Designing a nanobody against TonB

A site where helices meet beta strands poses a mixed chemical problem. Its leucines, isoleucines and valines offer nonpolar surface to bury, but among them lie polar side chains and backbone groups that need new hydrogen-bond partners once water is displaced. Here a nanobody faces such a site on an energy transducer TonB family protein from Enterobacterales. Every structure and outcome below is a computer model's prediction about the interface, and none is measured.

The target sequence: MADWNSQLLAHLSRYKRYPAQAVRQRLQGVAQIRVTLDRTGNVLAVSLASSSGVMPLDKESVTLPQRAQPLPAPPAEVIGDNAQLTITIPISFDLREARR

The starting nanobody: QVQLQESGGGLVQAGGSLRLSCAASGTKSYFYAMGWYRQAPGKEREFVATIELFDIKNYADSVKGRFTISRDNAKNTVYLQMNSLKPEDTAVYYCAVSKTPNAPNRDDFDYWGQGTQVTVSS

Modelled complex:
């Protein structure tokens, strides 16, 4: 489904960097981050909601949204009447992504 | 005024399967979290499963590997596929939804269904 969820994950994927230390150690994982954004996609806050178990991946995950801003603006059906939106987003690191 | 309609409960033998559904009406907005809780006679209501906006799923340890939560955003409906049912799964199952963006914990769900009985015979 080409909805805002897919747009947001694809957008973050374009800015995501697989940490070299994790690549060398062949480490993978999924971190969950809690991101606050406004109606125009500006990032207001980021925190780690669930660790991937790999510190370099967690560090990249929490820095990624600010590097990638502005994020795709949330549509009205997602943000409703709220001035800002706080959501939990999965950031996945798979070694197949780190290669050609 | 959000209204929740649960269905799919019933009597099933141990090892069997049931699929619970809960449709929400009264809003066009997505819910940030939807979930299932259950309450057996004489016990407190307990967490079963939740699903968040990006399909982030959480399960109680007692149901992991047997139950699967899912959602259909177009229908504002949450499902619970219950496989390998055991007598200890017998309970009234409640759906819950949250319109709060910071779905912090189970007690912060905004709307609750009336419940549907699931009975698993040995």
């Amino acid at each position: 489904m080409a909805d805002w969820n897919s747009q947001l994950l694809a957008h973050l994927s374009r800015y995501k960097r697989y940490p070299a230390q994790a690549v060398r150690q062949r480490l993978q994982g999924v971190a969950q981050i809690r991101v606050t954004l406004d109606r125009t996609g500006n990032v207001l806050a980021v925190s780690l909601a669930s660790s991937s178990g790999v510190m370099p991946l967690d560090k990249e995950s929490v820095t990624l949204p600010q590097r990638a801003q502005p994020l795709p603006a949330p549509p009205a059906e997602v943000i409703g009447d709220n001035a800002q939106l706080t959501i939990t987003i999965p950031i996945s690191f798979d070694l197949r992504e780190a290669r050609r | 005024q959000v209204q929740l309609q649960e269905s799919g409960g019933g009597l099933v033998q141990a090892g069997g399967s049931l699929r619970l559904s809960c449709a929400a009406s009264g809003t066009k907005s997505y819910f940030y979290a939807m979930g299932w809780y259950r309450q057996a006679p004489g016990k407190e209501r307990e967490f079963v499963a939740t699903i968040e906006l990006f399909d982030i799923k959480n399960y109680a340890d007692s149901v992991k590997g047997r139950f699967t939560i899912s959602r259909d955003n177009a229908k504002n409906t949450v499902y619970l596929q219950m496989n390998s049912l055991k007598p200890e799964d017998t309970a009234v199952y409640y759906c819950a939804v949250s319109k709060t963006p910071n779905a912090p914990n189970r007690d912060d769900f905004d709307y609750w269904g009336q419940g549907t009985q699931v009975t698993v015979s040995s």

Numbering runs sequentially along each chain and follows no antibody scheme. Substitutions are always in the nanobody, and each design is built on and compared with the reference, meaning the best design so far.

Design 1 is Y30K+F54Y+I56Q+N102Q. In CDR1, Y30 shares a backbone hydrogen bond with target E77 and rests on V78. In CDR2, F54 lies against target W4, N5, L8, L9, I87, I89 and P90, and I56 covers target Q32, T88 and P90. In CDR3, N102 hydrogen-bonds to target T86. The design underperforms in silico and is dropped. It has no reliable modelled placement, but added polarity at largely nonpolar contacts is a plausible cause.

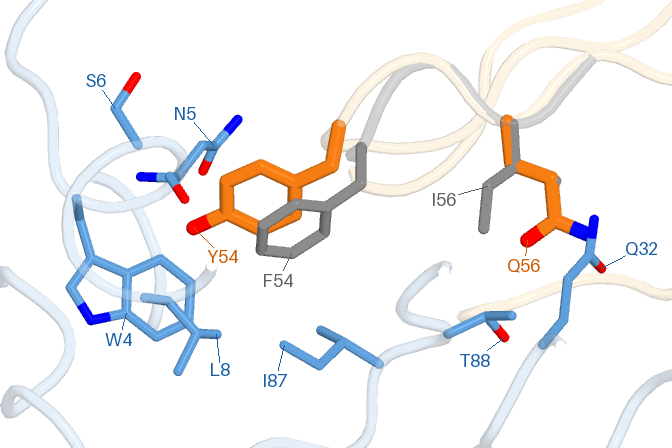
F54Y and I56Q, overlaid on the earlier pose near target W4, L8, Q32 and T88, with old side chains gray, new ones orange and target residues blue. Only one of the repeated predictions is pictured each time, with dashes for its possible hydrogen bonds; the discussion ignores those that don't recur across predictions.

Design 2, Y32V+L53Y+F54L+I56T, alters the same CDR2 pair along with Y32, which bonds to the backbone of target V78 and touches L85, and L53, whose backbone bonds to target N5. It comes out behind in the prediction. Its contacts are uncertain, though smaller residues at 32, 54 and 56 probably cover less surface.

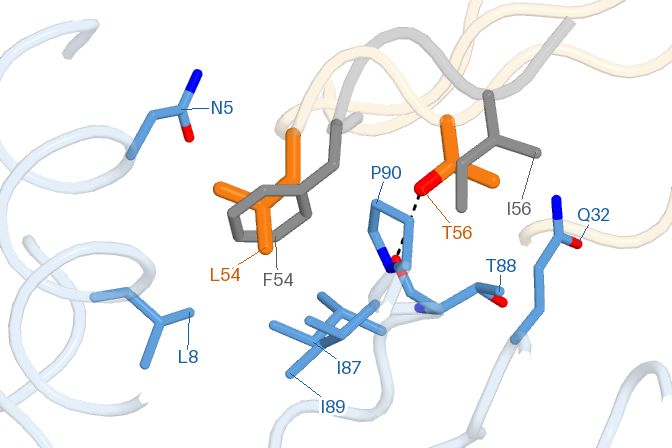
F54L and I56T beside target N5, L8, Q32 and T88.

Design 3 carries S29R+Y30L+L53G+F54I. S29 only grazes target E77, while the other three meet the target around V78 and its first helix. The set is expected to hurt, and no dependable pose emerges. Losing two aromatic rings may matter, as may a loop loosened by glycine.

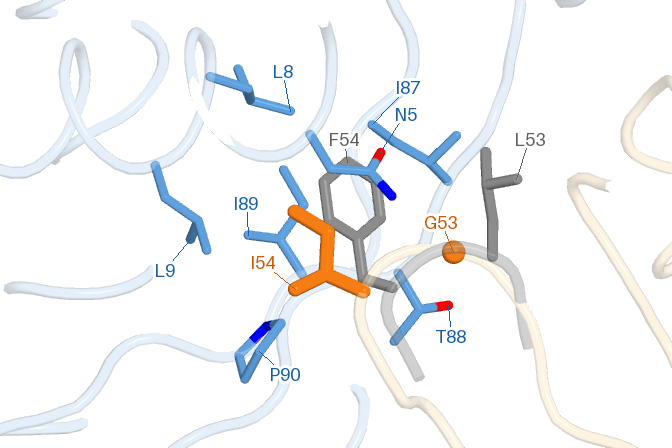
F54I and L53G with target N5, L8, L9 and I87.

Design 4 is Y30E+Y32W+F54I+P101G, replacing both tyrosines near target V78, the phenylalanine, and a proline that leans on target L85. It is predicted to be deleterious. Without a trustworthy pose the cause is a guess: E30 might repel target E77, and isoleucine cannot reproduce a flat ring.

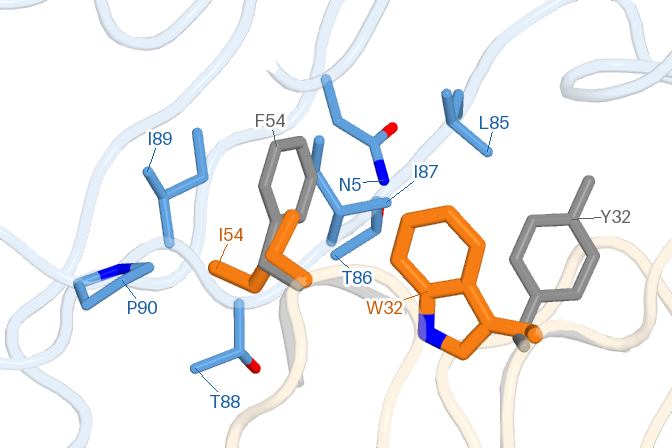
F54I and Y32W, overlaid on the earlier pose near target N5, L85 and I87.

Design 5 makes Y30F+E52K+P101Q+N102Y. E52 hydrogen-bonds to target T88, and the others contact target E77, V78, L85 and T86. The predicted effect is about neutral, so the starting nanobody remains the reference. F30 now rests on target M1, while Q101 touches target N82 and bonds to the backbone of Q84. K52 loses its bond and sits near the like-charged target R34, and Y102 only brushes target R34 and T86. Gains and losses may cancel.

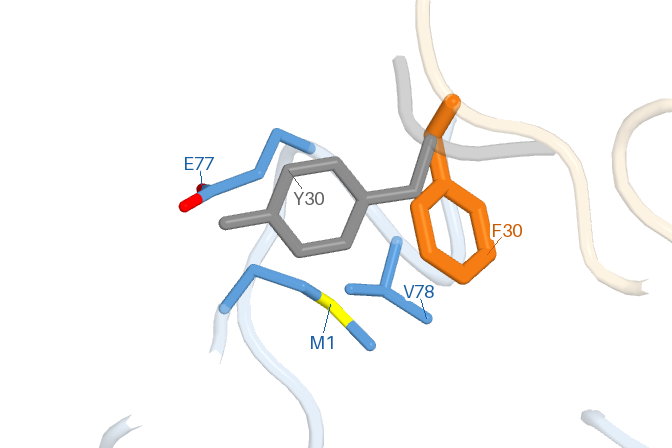
Y30F with target M1, E77 and V78.

Design 6 is Y30R+Y32N+T100Q+P101A. The tyrosines hold target E77 and V78, P101 meets target L85, and T100 has no lasting contact. This design outperforms the start in silico and becomes the reference, with all four substitutions carried forward. R30 lies against target M1, N32 keeps the bond to the target V78 backbone and nestles against that residue, and A101 reaches target I87 as well as L85. Q100 has no steady partner. Smaller residues at 32 and 101 may allow a closer fit, though no single substitution can be credited.

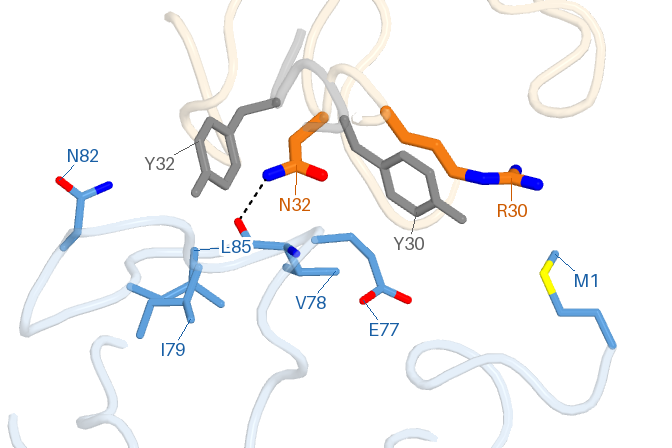
Y32N and Y30R near target M1, E77, V78 and L85.

Design 7 tries L53N+F54Y. In this reference L53 skims target W4, N5, V78, I87 and T88, and F54 presses on target W4, N5, L8, L9, I87 and P90. The pair comes out behind in the prediction, with no clear pose. Both changes bring polar groups to a greasy patch, where shedding their water may go unrewarded.

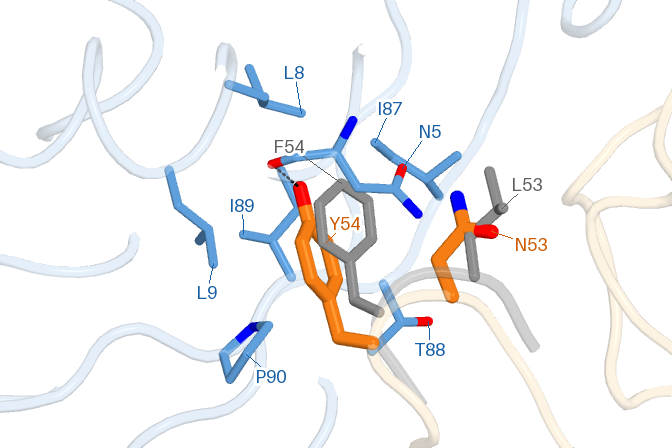
F54Y and L53N beside target N5, L8, L9 and I87.

Design 8, E52T+F54N, changes the glutamate bonded to target T88 and the ring on that same patch. It underperforms by a wide margin in silico. No new contacts can be assigned, but a small amide is probably a poor stand-in for a phenyl ring, and threonine may not reach target T88.

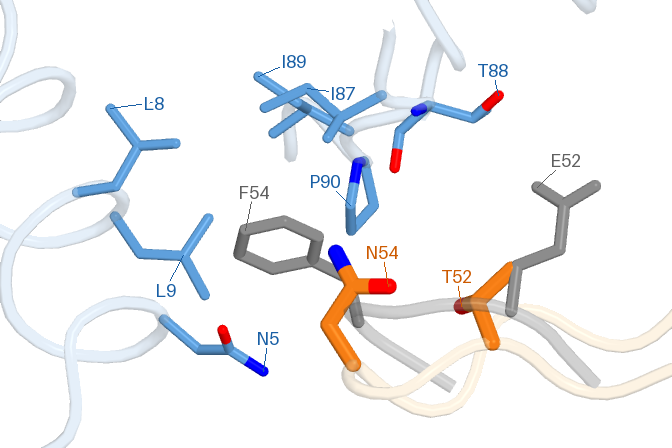
F54N and E52T, overlaid on the earlier pose near target L8, L9, I87 and T88.

Design 9 applies R30S+N32D to the residues touching target M1 and V78. It is expected to hurt, and its placement is unresolved. The amide of N32 can donate a hydrogen bond to a backbone carbonyl and aspartate normally cannot, which may contribute, as may the shorter side chain at 30.

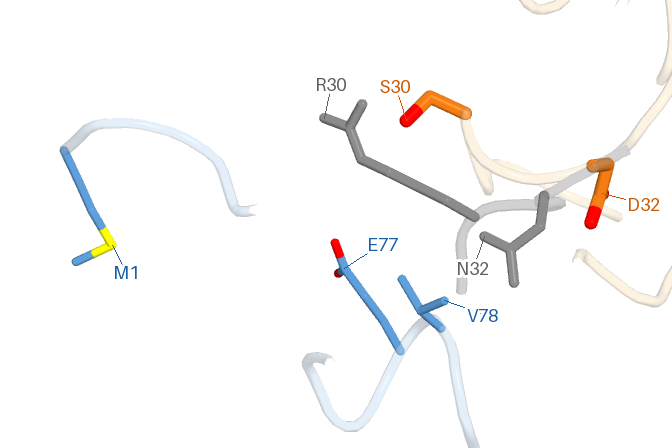
N32D and R30S with target M1, E77 and V78.

Design 10 is N32F+F54Y, at the contacts with target V78 and the nonpolar patch. The prediction puts it behind the reference and offers no firm pose. Phenylalanine cannot make the side-chain bond of N32, and the tyrosine hydroxyl at 54 may lack room or a partner.

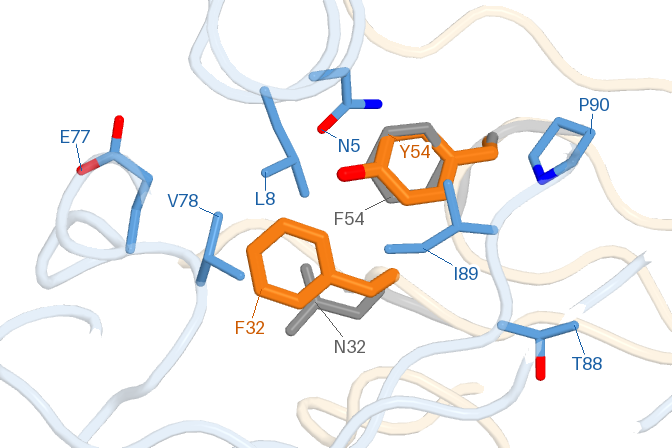
F54Y and N32F, overlaid on the earlier pose near target N5, L8, E77 and V78.

Design 11, E52Y+L53D+F54M+I56V, rewrites the CDR2 stretch facing the target's first helix and its Q32, T88 and P90. It is predicted to be strongly deleterious. There is no reliable structure to consult, but swapping the ring for a flexible chain while adding a charge next door could disrupt the loop's fit.

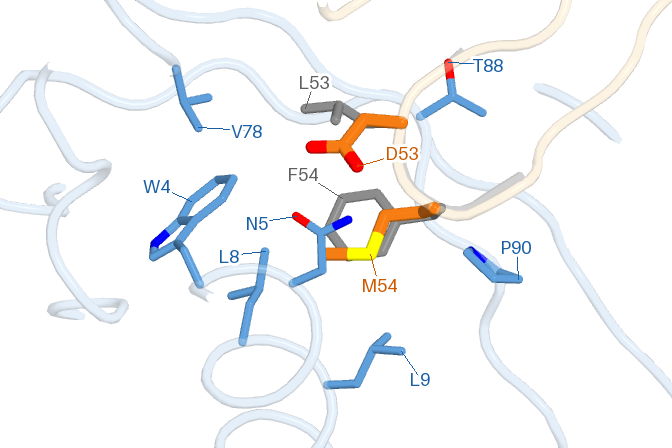
F54M and L53D, overlaid on the earlier pose near target W4, N5, L8 and V78.

Design 12 combines N32K+E52I+F54Y+A101V. The old residues meet target V78, T88, the nonpolar patch, and L85 with I87, respectively. It comes out far behind in the prediction and cannot be placed with confidence. Two hydrogen bonds are at risk, and the extra bulk at 54 and 101 may crowd the interface.

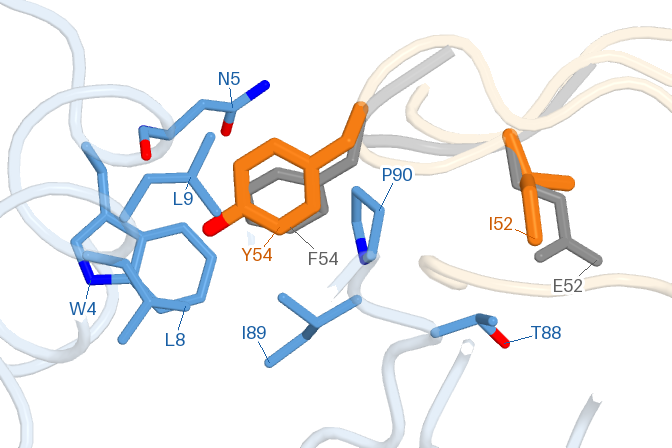
F54Y and E52I, overlaid on the earlier pose near target W4, L8, L9 and T88.

Design 13 is N32S+E52G+F54L+I56F, again altering the partners of target V78, T88 and the patch, plus the isoleucine over target Q32. It is expected to hurt considerably. The pose is uncertain; three shortened side chains may leave gaps that a larger one at 56 cannot fill.

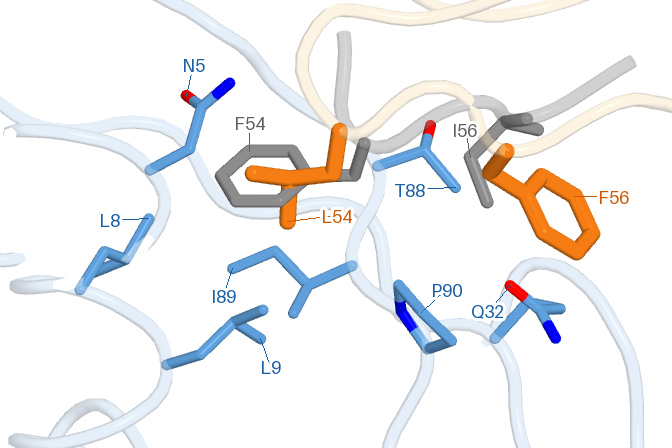
F54L and I56F beside target L8, L9, Q32 and T88.

Design 14 makes L53M+F54L+I56E+A101D. L53 and F54 face the target's first helix, while I56 and A101 rest on its strands. The design underperforms heavily in silico, without a credible pose. Two carboxylates in place of nonpolar contacts are likely costly to bury, on top of any loss at 54.

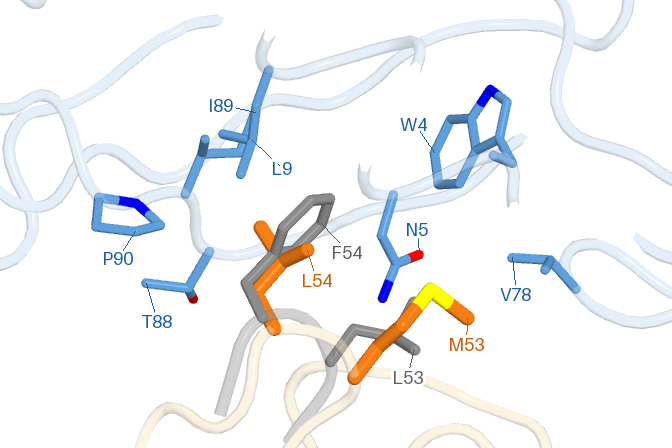
F54L and L53M, overlaid on the earlier pose near target W4, N5, L9 and V78.

Design 15, S29R+D55G, changes two residues with no stable target contact. It comes out ahead in the prediction and becomes the reference. R29 bonds to the backbones of target E77 and V78 and lies along E77 and G80, while G55 makes no steady contact. The nanobody also shifts: R30 gains a backbone bond with target E77, N32 leaves target V78 to bond with the T86 backbone, and F54 loses target P90. Arginine's long reach and multiple donors offer a likely explanation, but glycine may also help by relaxing CDR2.

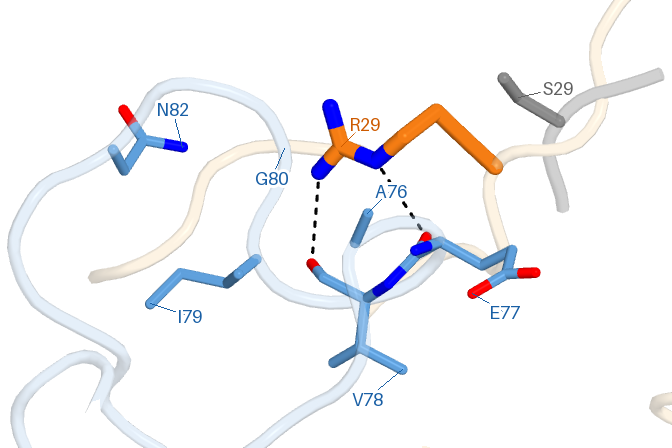
S29R with target E77, V78, I79 and G80.

Design 16 is K28T+A103G, at residues that lightly touch target E77 and R34, respectively. It is predicted to be roughly neutral and is not kept. T28 still grazes target E77, G103 has no regular contact, and R29 loses its hold on target E77, suggesting that this particular interaction is dispensable.

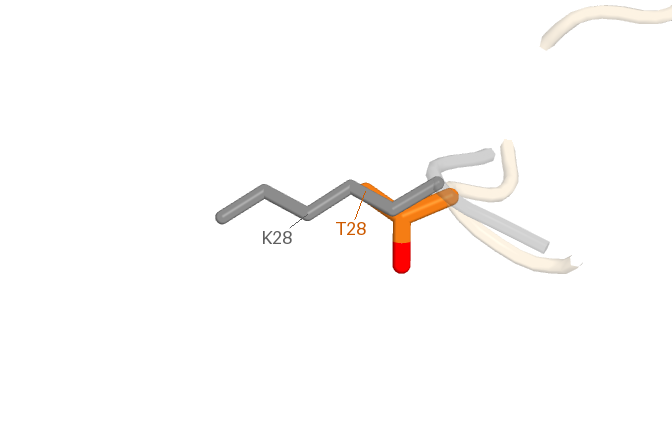
K28T, with no target residue close enough to draw.

Design 17 carries R29L+F54K+I56Y+P104T. R29 engages target E77, V78 and G80, F54 the nonpolar patch, and I56 target Q32, T88 and P90; P104 has no consistent partner. The set is expected to hurt greatly, and its geometry is undetermined. Leucine cannot supply arginine's hydrogen bonds, and lysine would probably put a charge among the target's leucines.

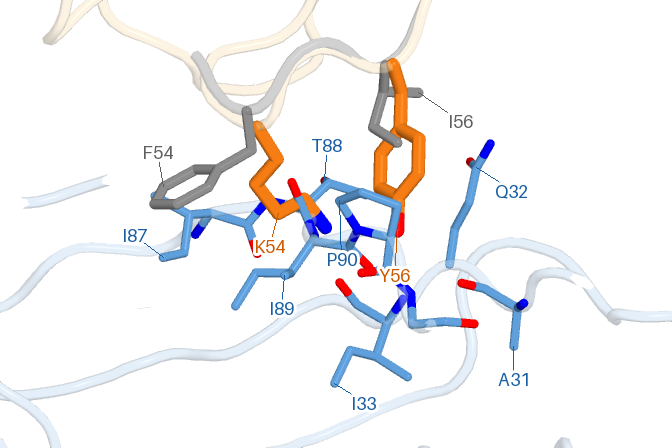
F54K and I56Y, overlaid on the earlier pose near target Q32, I87, T88 and P90.

Design 18 is I56V+S98A+N102R+F109M. I56 covers target Q32, T88 and P90, N102 by now only skims target R34 and T86, and the other two lack steady contacts. It outperforms the reference in silico and replaces it. V56 retains target Q32 and T88, and the backbone of R102 bonds to target R34. R29 gives up target E77, settling against V78 and I79 and bonding to N82. Since R102 bonds through its backbone, an adjusted CDR3 shape may matter more than the new charge, though the four effects cannot be separated.

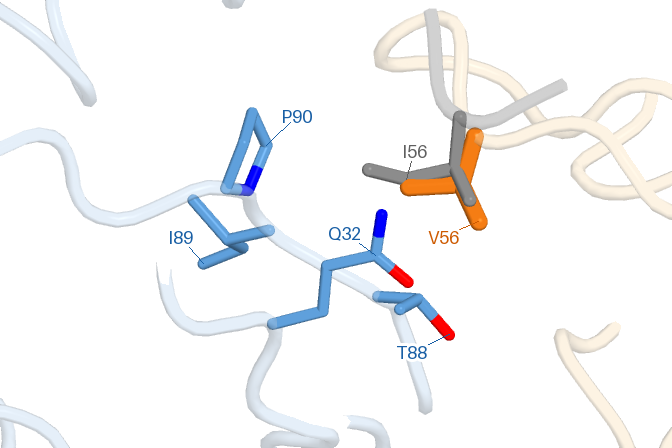
I56V beside target Q32, T88, I89 and P90.

Design 19 makes A33V+N105G, at positions in CDR1 and CDR3 with no persistent target contact. The pair is predicted to be beneficial and is kept. Neither new residue steadily touches the target, so the contacts do not explain the gain; an indirect effect on loop shape is possible.

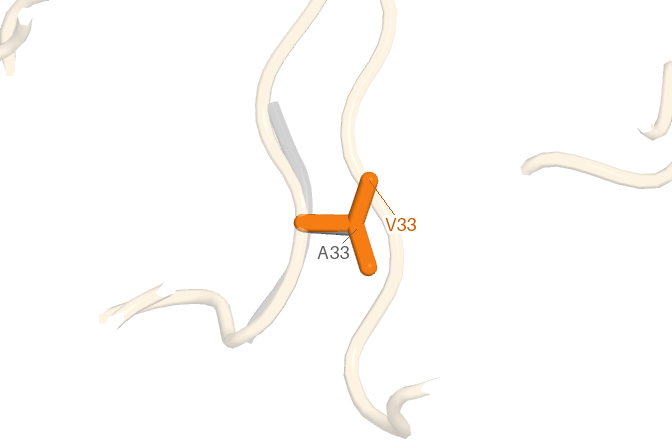
A33V, with no target residue near enough to be shown.

Design 19 is the best overall and comes out far ahead of the start in the prediction, with a confidently modelled interface. It accumulates S29R+Y30R+Y32N+A33V+D55G+I56V+S98A+T100Q+P101A+N102R+N105G+F109M.

Its sequence: QVQLQESGGGLVQAGGSLRLSCAASGTKRRFNVMGWYRQAPGKEREFVATIELFGVKNYADSVKGRFTISRDNAKNTVYLQMNSLKPEDTAVYYCAVAKQARAPGRDDMDYWGQGTQVTVSS

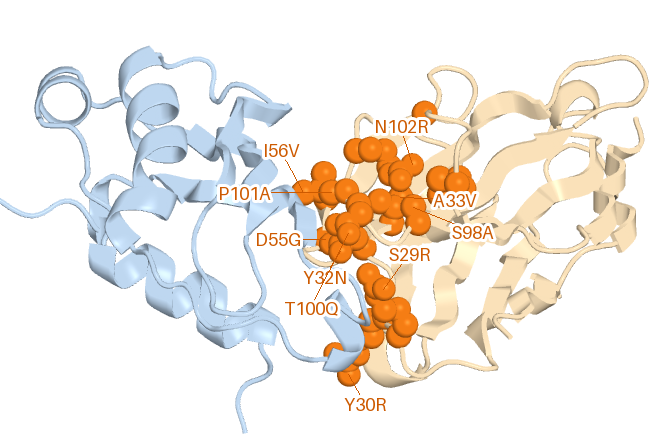
The whole final complex, with the target pale blue, the nanobody pale orange and side chains that differ from the start as orange spheres.

Against this target, the predictions favor a nonpolar CDR2 anchor flanked by hydrogen bonds. The anchor is phenylalanine at 54, against target W4, N5, L8, L9 and I87. Every design replacing it, whether with tyrosine, leucine, isoleucine, methionine, asparagine or lysine, falls behind, although none changes it alone. Around it the predictions favor leucine at 53 against target V78, valine or isoleucine at 56 over target Q32 and T88, and glutamate at 52 bonded to target T88.

In CDR1 they favor a long hydrogen-bond donor, arginine, at 29 along target V78 to N82, and a compact asparagine at 32, which ends up against target I87. Position 30 bonds to target E77 through its backbone and appears to accept several large side chains. In the final CDR3, Q100 bonds to the backbones of target Q84 and T86 and rests on L85, the small A101 pairs backbone to backbone with target T86 and touches I87, and the R102 backbone bonds to target R34. The combinations that the predictions disfavor put polar or charged groups at 53, 54 or 56, or acids at 32 or 101, and every design that replaces E52 and F54 together falls far behind.